# Reading a nanobody interface on a PadR family regulator

The binder, a nanobody, covers a surface of helices, strands and loops on its target, a PadR family transcriptional regulator from Actinomycetes. All structures and binding effects described here are computed, not measured.

Target: MADDELPTEWLRAVLPLAVLSAVAEEETYGYAVAQRLQTAGLGAVKGGTLYPVLNRLEADGLLTSSWREGVGGPGRKFFAATDAGRDHLQRRAAAWHTFTERAAGLFPSPRSTR

Starting binder: QVQLVESGGGLVQAGGSLRLSCAASGRLSDSNDMGWFRQAPGKEREFVAVVHLTPGKTDYAHSVKGRFTISRDNAKNTVYLQMNSLKPEDTAVYYCAVVVYDDEEDQLRYWGQGTQVTVSS

A model of the two together, with the target as the first chain:
Amino acid sequence: MADDELPTEWLRAVLPLAVLSAVAEEETYGYAVAQRLQTAGLGAVKGGTLYPVLNRLEADGLLTSSWREGVGGPGRKFFAATDAGRDHLQRRAAAWHTFTERAAGLFPSPRSTR
Amino acid sequence: QVQLVESGGGLVQAGGSLRLSCAASGRLSDSNDMGWFRQAPGKEREFVAVVHLTPGKTDYAHSVKGRFTISRDNAKNTVYLQMNSLKPEDTAVYYCAVVVYDDEEDQLRYWGQGTQVTVSS
């Protein structure tokens, strides 16, 4: 059977919103975001792809970052959603749902529905 | 590859000041955080201060906030740590670090060899 692998360009289009959503659930760091995305079925997103997205979201004011003291280690950089980021997430997620429903309405039904 | 050279450590009385510097050379991308970490005997290495890639953005460990100031000279690829109101608890080897965000390891660190800071009371 075909794998659950998604087209790369679809992932690229949704990734900023997916990353913002993961961080908005709970402030976190890159490895934890990657794990959350993998559990959601979006595949393995590596740090070289993930951190530029996190940094752009911060530059846009949607996330903020801070270095935190570690437990049993030297600490690390964490990311948290801003109020603007939570607003952005809410609006863009709704728009995404609308977009995908409309587009899917034009597509043929899936050949396999199992 | 990145090379880091720390300097400025030494012996100082409690209440005194020291200024550490760390010169970075080799291949540096524009997308690195830089900072200082320290390790006291018998303890784990801990975060002290970081200057972010984002201009003007810095973070400090709670134990040094208000006493230490980190700064960066972009023209020299050098980061400084001004340490004021030093306490015996600040005694440690201080390590400069560059933090790289890549595919292999979350927040990979390149370390200097360290410089000893000893604060006597």
């Amino acid at each position: 059977m075909a794998d659950d692998e998604l087209p790369t360009e679809w992932l690229r289009a949704v990734l900023p919103l997916a990353v913002l959503s993961a961080v908005a659930e709970e402030e976190t760091y890159g490895y934890a975001v990657a794990q959350r995305l993998q559990t959601a079925g979006l595949g393995a997103v590596k740090g070289g792809t993930l951190y530029p997205v996190l940094n752009r979201l911060e530059a846009d004011g949607l996330l903020t970052s801070s270095w935190r003291e570690g437990v049993g280690g030297p600490g690390r950089k964490f990311f948290a959603a801003t109020d603007a980021g939570r607003d952005h997430l809410q609006r863009r997620a709704a728009a995404w749902h609308t977009f995908t429903e409309r587009a899917a309405g034009l597509f043929p039904s899936p050949r396999s529905t199992r | 590859q990145v090379q880091l050279v720390e300097s400025g450590g030494g012996l100082v009385q409690a209440g005194g000041s020291l200024r550490l510097s760390c010169a970075a050379s080799g291949r540096l991308s524009d997308s690195n955080d830089m900072g200082w970490f320290r390790q006291a005997p018998g303890k784990e290495r801990e975060f002290v201060a970081v200057v972010h890639l984002t201009p003007g953005k810095t973070d400090y460990a709670h134990s040094v906030k208000g006493r230490f100031t980190i700064s960066r000279d972009n023209a020299k690829n050098t980061v400084y740590l001004q340490m004021n109101s030093l306490k015996p608890e600040d005694t440690a080897v201080y390590y400069c670090a560059v933090v790289v965000y890549d595919d292999e390891e979350d927040q990979l660190r390149y370390w200097g060899q360290g410089t000893q800071v000893t604060v006597s009371s």

Numbering runs sequentially along each chain, without an antibody scheme. Replacements always name binder residues, and the partners they contact belong to the target. Each mutant is compared with the parent sequence, the best design so far.

## Mutant 1

Problem: V50 in CDR2 packs against target W67. In CDR3, D106 contacts Y31, Y51 and R76, and R109 contacts W67 and G75. Which is predicted to bind more strongly, V50Y+D106I+R109W or the parent sequence?

Solution: The parent sequence, by a wide predicted margin. The mutant has no reliable pose. Larger rings may crowd W67, but no replacement can be singled out.

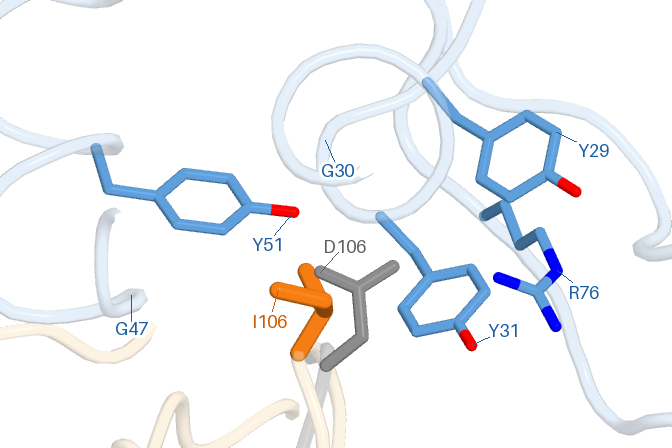
D106I near target Y31, Y51 and R76, with the old side chain gray, the new one orange and target residues blue. These views use one predicted model apiece and draw its polar contacts as dashes; the description keeps to bonds found in a majority of the models.

## Mutant 2

Problem: In CDR3, V99 rests on target W67 and D102 grazes G47 and G48. Does V99R+D102I improve or worsen predicted binding?

Solution: It greatly worsens predicted binding. R99 keeps W67 and hydrogen-bonds to Y51, I102 only brushes G48, and binder Y101 loses K77. A long, charged arginine may fit poorly where compact valine sat.

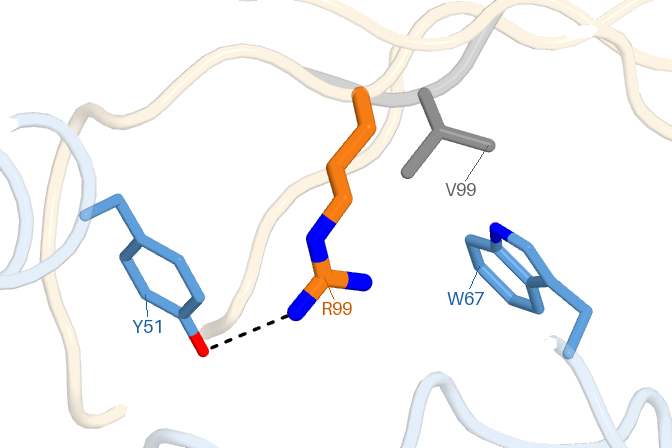
V99R beside target Y51 and W67.

## Mutant 3

Problem: D33 in CDR1 hydrogen-bonds to target W67 and forms a salt bridge with K77. Y101 in CDR3 packs on Y51 and K77. Is D33V+Y101T predicted to strengthen or weaken binding?

Solution: It is predicted to weaken it. V33 packs only on W67 and T101 only on Y51. Leaving K77 without these partners probably hurts, as may the lost salt bridge between binder K57 and target E58.

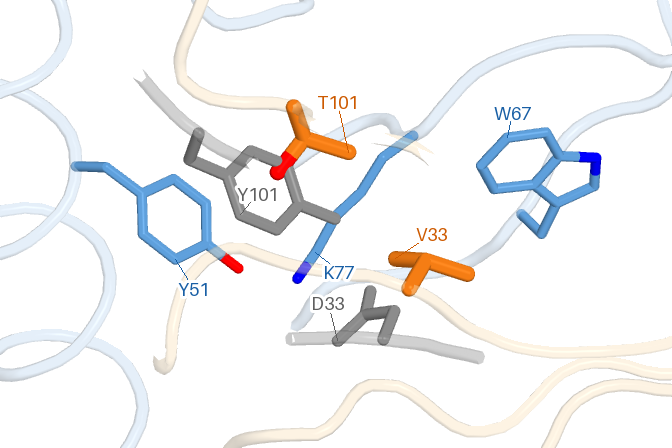
D33V+Y101T with target Y51, W67 and K77.

## Mutant 4

Problem: H52 in CDR2 packs on target W67, as does R109, which also hydrogen-bonds to the G75 backbone. Is H52F+R109F modelled as a tighter or looser binder?

Solution: Tighter in the model, so it becomes the parent sequence. F52 lies against S66 and K77, and F109 against W67 and P74. Nonpolar rings plausibly suit the tryptophan, proline and lysine stem, though their separate contributions are unknown.

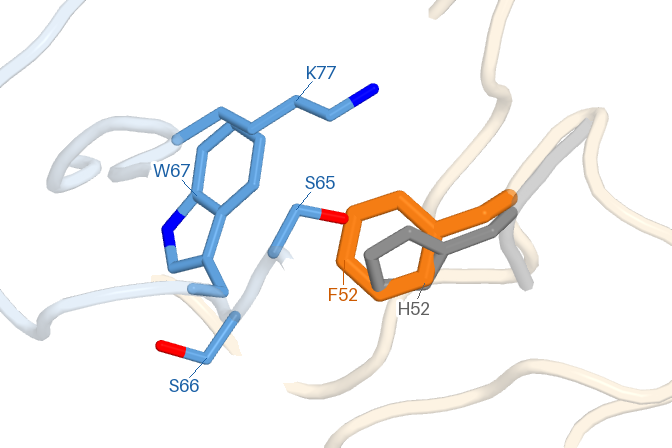
H52F near target S66, W67 and K77.

## Mutant 5

Problem: S31 in CDR1 and L108 in CDR3 make no lasting contact, while T54 in CDR2 grazes target E58. How does S31N+T54F+L108K rank against the parent sequence?

Solution: Their predicted binding looks equivalent, and the parent sequence stays. N31 hydrogen-bonds to target N55, F54 packs on it, and K108 finds no partner. Binder H62 loses its backbone bond to E69, perhaps offsetting the gains.

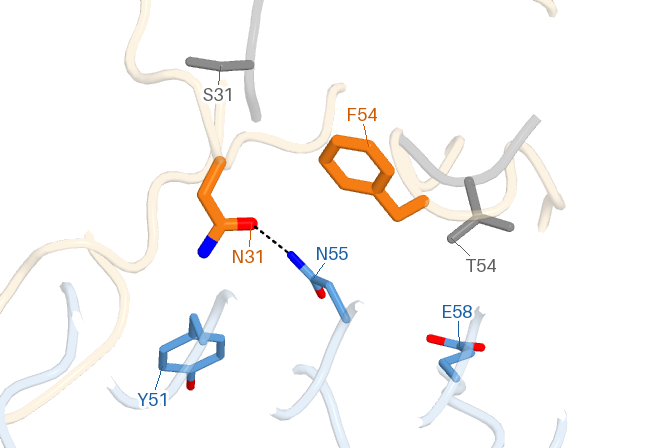
S31N+T54F near target Y51, N55 and E58.

## Mutant 6

Problem: D59 in CDR2 packs on target W67 and hydrogen-bonds to its backbone. V99 also touches W67, and D106 pairs with R76. What does D59N+V99Y+D106T do to predicted binding?

Solution: Predicted binding becomes far worse, with no trustworthy pose. Both tyrosine and arginine at 99 accompany large losses, suggesting limited room, although neither is tested alone.

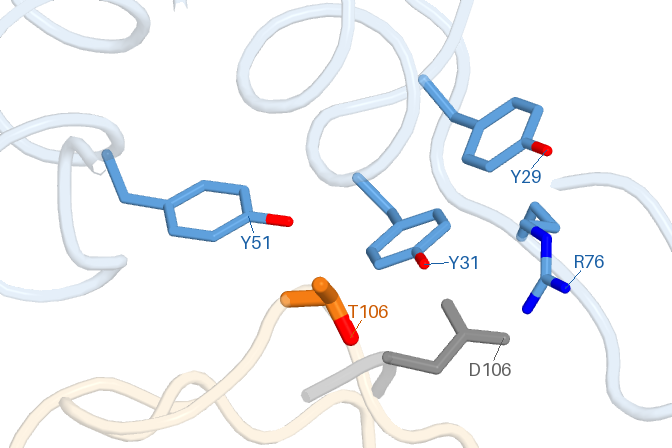
D106T near target Y31, Y51 and R76.

## Mutant 7

Problem: F52 packs on target S66 and K77. Q107 in CDR3 rests on R76 and hydrogen-bonds to the G75 and K77 backbone. Should F52D+Q107Y strengthen or weaken binding?

Solution: It is expected to weaken it. Y107 keeps R76 and K77 but loses G75. D52 forms a salt bridge with K77, yet sits near the negative E58, so repulsion and lost ring packing may outweigh that gain.

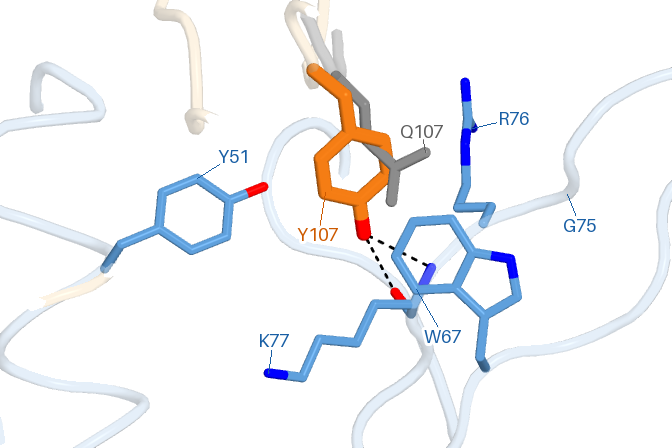
Q107Y beside target G75, R76 and K77.

## Mutant 8

Problem: D59 holds target W67, D103 in CDR3 contacts the stretch from G47 to L50, and F109 packs on W67 and P74. Is D59G+D103N+F109Y a tighter or looser binder?

Solution: Neither; predicted affinity roughly matches the parent sequence, which stays. G59 loses contact, N103 shifts its hydrogen bonds to the V45 and G47 backbone, and Y109 keeps its packing while bonding to the G75 backbone. Gains and losses may cancel.

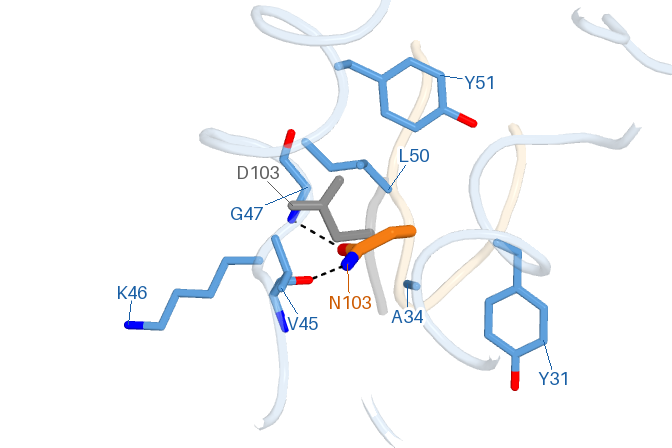
D103N among target A34, V45, K46, G47 and L50.

## Mutant 9

Problem: F52 packs on target S66 and K77. K57 in CDR2 forms a salt bridge with E58 and hydrogen-bonds to the S65 backbone. Which ranks higher, F52D+K57H or the parent sequence?

Solution: The parent sequence is predicted to bind more strongly. D52 again approaches E58, which H57 hardly reaches. Adding negative charge and removing positive charge beside a glutamate is a likely cause.

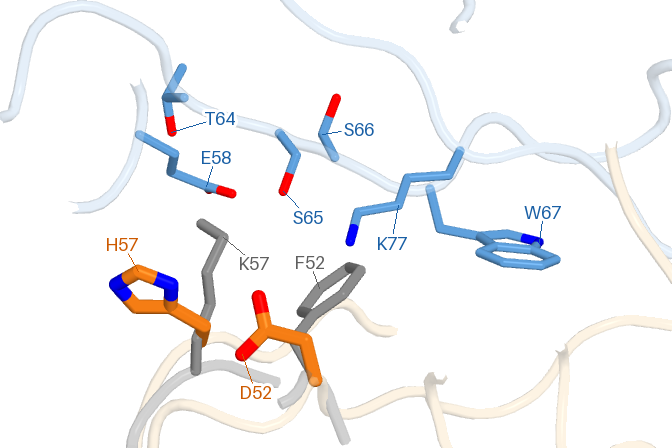
F52D+K57H near target E58, S65, S66 and K77.

## Mutant 10

Problem: Y101 packs on target Y51 and K77, while Q107 contacts G75, R76 and K77. Does Y101M+Q107K improve or worsen binding?

Solution: It sharply worsens predicted binding, and no dependable pose emerges. Losing the ring at 101 and placing lysine near the positive R76 and K77 could both contribute.

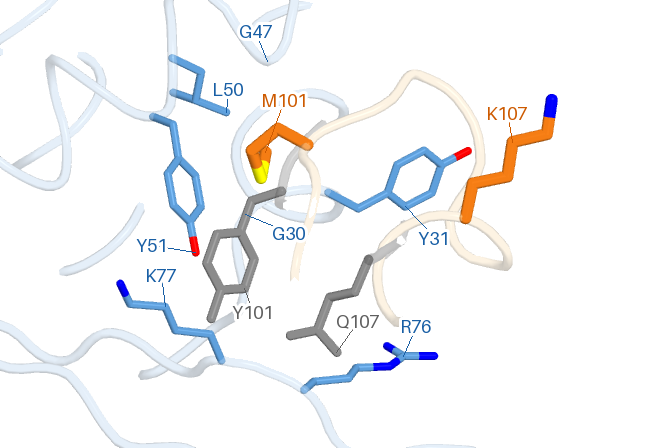
Y101M+Q107K with target Y51, R76 and K77.

## Mutant 11

Problem: T54 grazes target E58, and D106 forms a salt bridge with R76. Is T54I+D106P predicted to strengthen or weaken binding?

Solution: Neither; predicted binding stays about the same, and the parent sequence remains. I54 packs on E58 and A59, while P106 only skims Y51 and R76. The salt bridge seems dispensable, unless the new packing compensates.

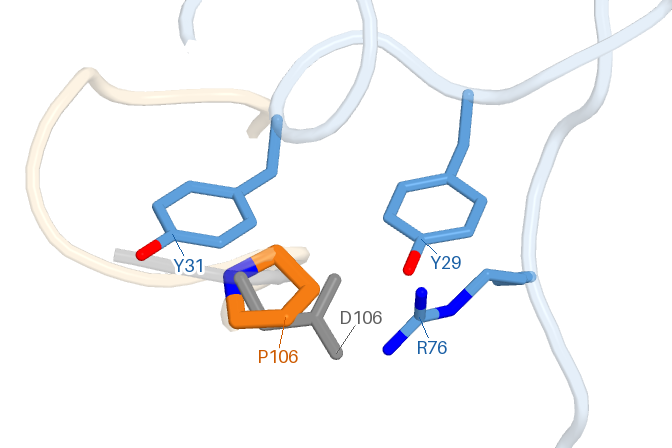
D106P near target Y29, Y31 and R76.

## Mutant 12

Problem: In CDR2, T54 grazes target E58, and P55 has no lasting contact. Is T54F+P55N a tighter or looser binder than the parent sequence?

Solution: It is predicted to be tighter and becomes the parent sequence. F54 packs on target N55 and A59, while the binder's new N55 brushes E58. Since T54F also appears in the neutral mutant 5, removing proline may help the ring settle against the helix.

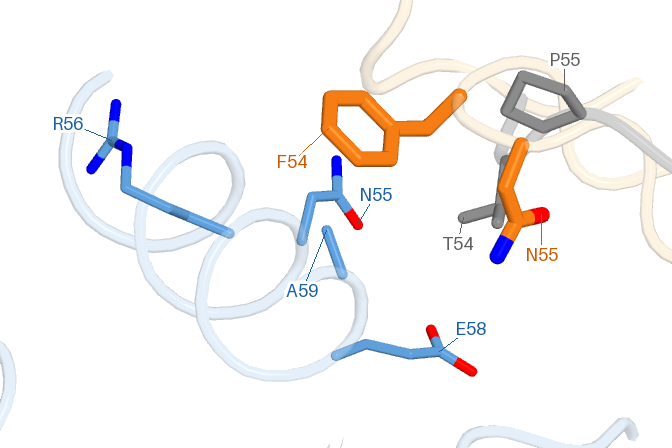
T54F+P55N near target N55, R56, E58 and A59, with the old binder laid onto the new pose.

## Mutant 13

Problem: S31 skims target Y51, P52 and N55. Q107 contacts G75, R76 and K77, and L108 has no steady partner. How does S31N+Q107E+L108K rank against the parent sequence?

Solution: The mutant appears stronger in the model and becomes the parent sequence. N31 packs on P52 and hydrogen-bonds to target N55, E107 trades backbone bonds for a salt bridge with R76, and K108 remains free. Binder D102 gains a backbone bond to Y31. Charge pairing at 107 plausibly helps, but it is not isolated.

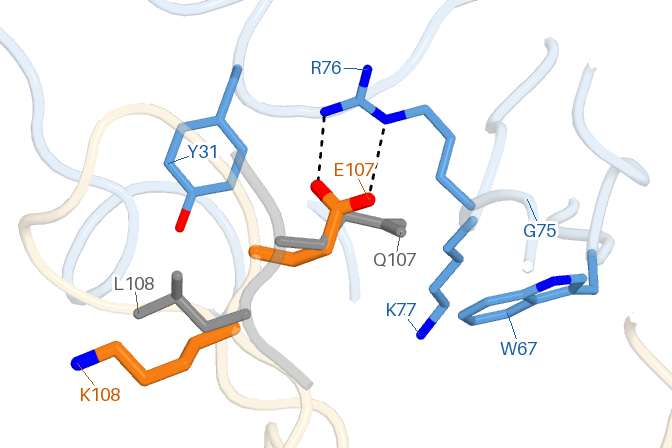
Q107E+L108K near target G75, R76 and K77.

## Mutant 14

Problem: F54 now packs on target N55 and R56, and E105 in CDR3 grazes Y31. Does F54L+E105T improve or worsen predicted binding?

Solution: It worsens predicted binding. T105 packs on Y31 and A34, but L54 keeps only N55. Binder N31 also loses P52, and D102 its bond to Y31. Leucine may cover the helix less well than the ring.

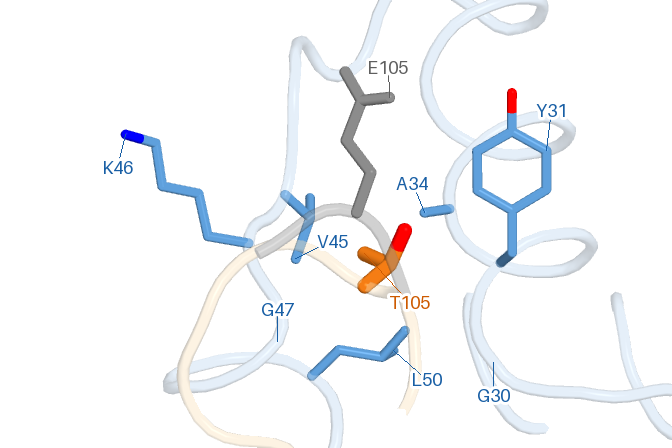
E105T near target Y31 and A34, with the old binder laid onto the new pose.

## Mutant 15

Problem: E105 grazes target Y31, and D106 pairs with R76. Is E105D+D106S expected to strengthen or weaken binding?

Solution: Neither; predicted binding changes little, and the parent sequence stays. D105 brushes Y31, and S106 skims Y31 and R76. The salt bridge from 106 again looks optional.

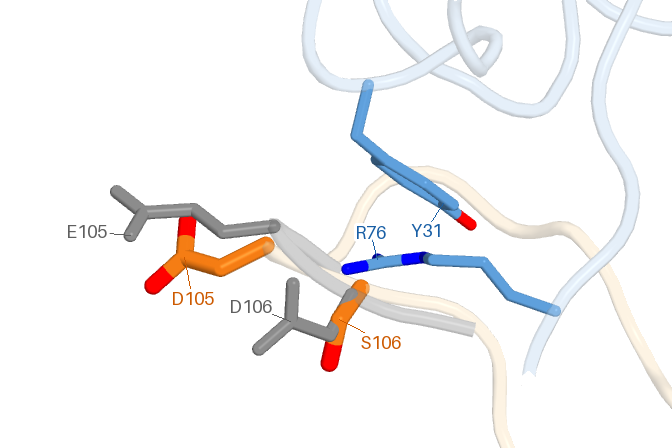
E105D+D106S beside target Y31 and R76.

## Mutant 16

Problem: D33 pairs with target K77 and D106 with R76, while V100 in CDR3 grazes Y31. Is D33R+V100M+D106E a tighter or looser binder?

Solution: It is predicted to be much looser. R33 hydrogen-bonds to Y51 and packs on W67 and K77, and M100 makes no contact. E106 pairs with R76, but binder E107 loses that salt bridge. Reversing the charge beside K77 is a likely contributor.

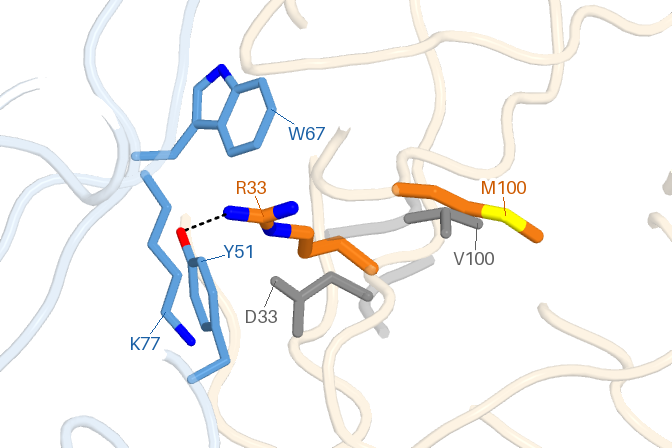
D33R+V100M near target Y51, W67 and K77.

## What the target wants

The best design is mutant 13, carrying S31N+H52F+T54F+P55N+Q107E+L108K+R109F. It has a confidently modelled interface and is predicted to bind far better than the start.

Final binder: QVQLVESGGGLVQAGGSLRLSCAASGRLSDNNDMGWFRQAPGKEREFVAVVFLFNGKTDYAHSVKGRFTISRDNAKNTVYLQMNSLKPEDTAVYYCAVVVYDDEEDEKFYWGQGTQVTVSS

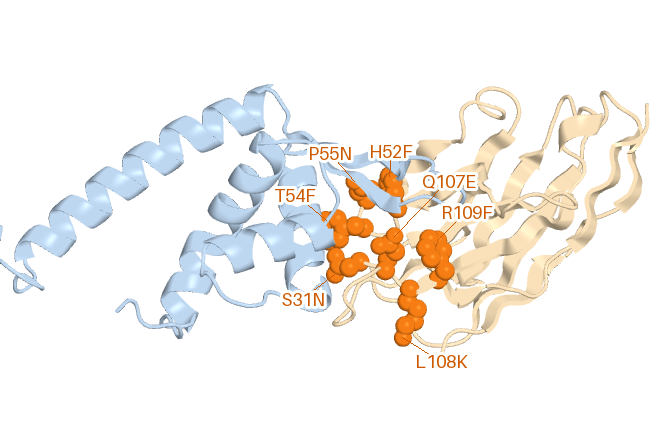
The final complex, with the target pale blue, the binder pale orange and side chains that differ from the start as orange spheres.

The predictions favor nonpolar packing around target W67, supplied by binder framework residues F37 and F47, compact V50 and V99, and F109. They also favor rings at binder 52, 54 and 101, against target S66 and K77, N55 and R56, and Y51, respectively. Charges are best matched: binder D33 with target K77, K57 with E58, and E107 with R76. Binder N31 adds a hydrogen bond to target N55, while positions 59, 103 and 106 appear to tolerate some change.

The predictions disfavor bulky residues at binder 50 and 99, aspartate at 52, positive charge at 33 or 107, and losing the ring at 54 or 101. Because every mutant combines replacements, these preferences remain inferences.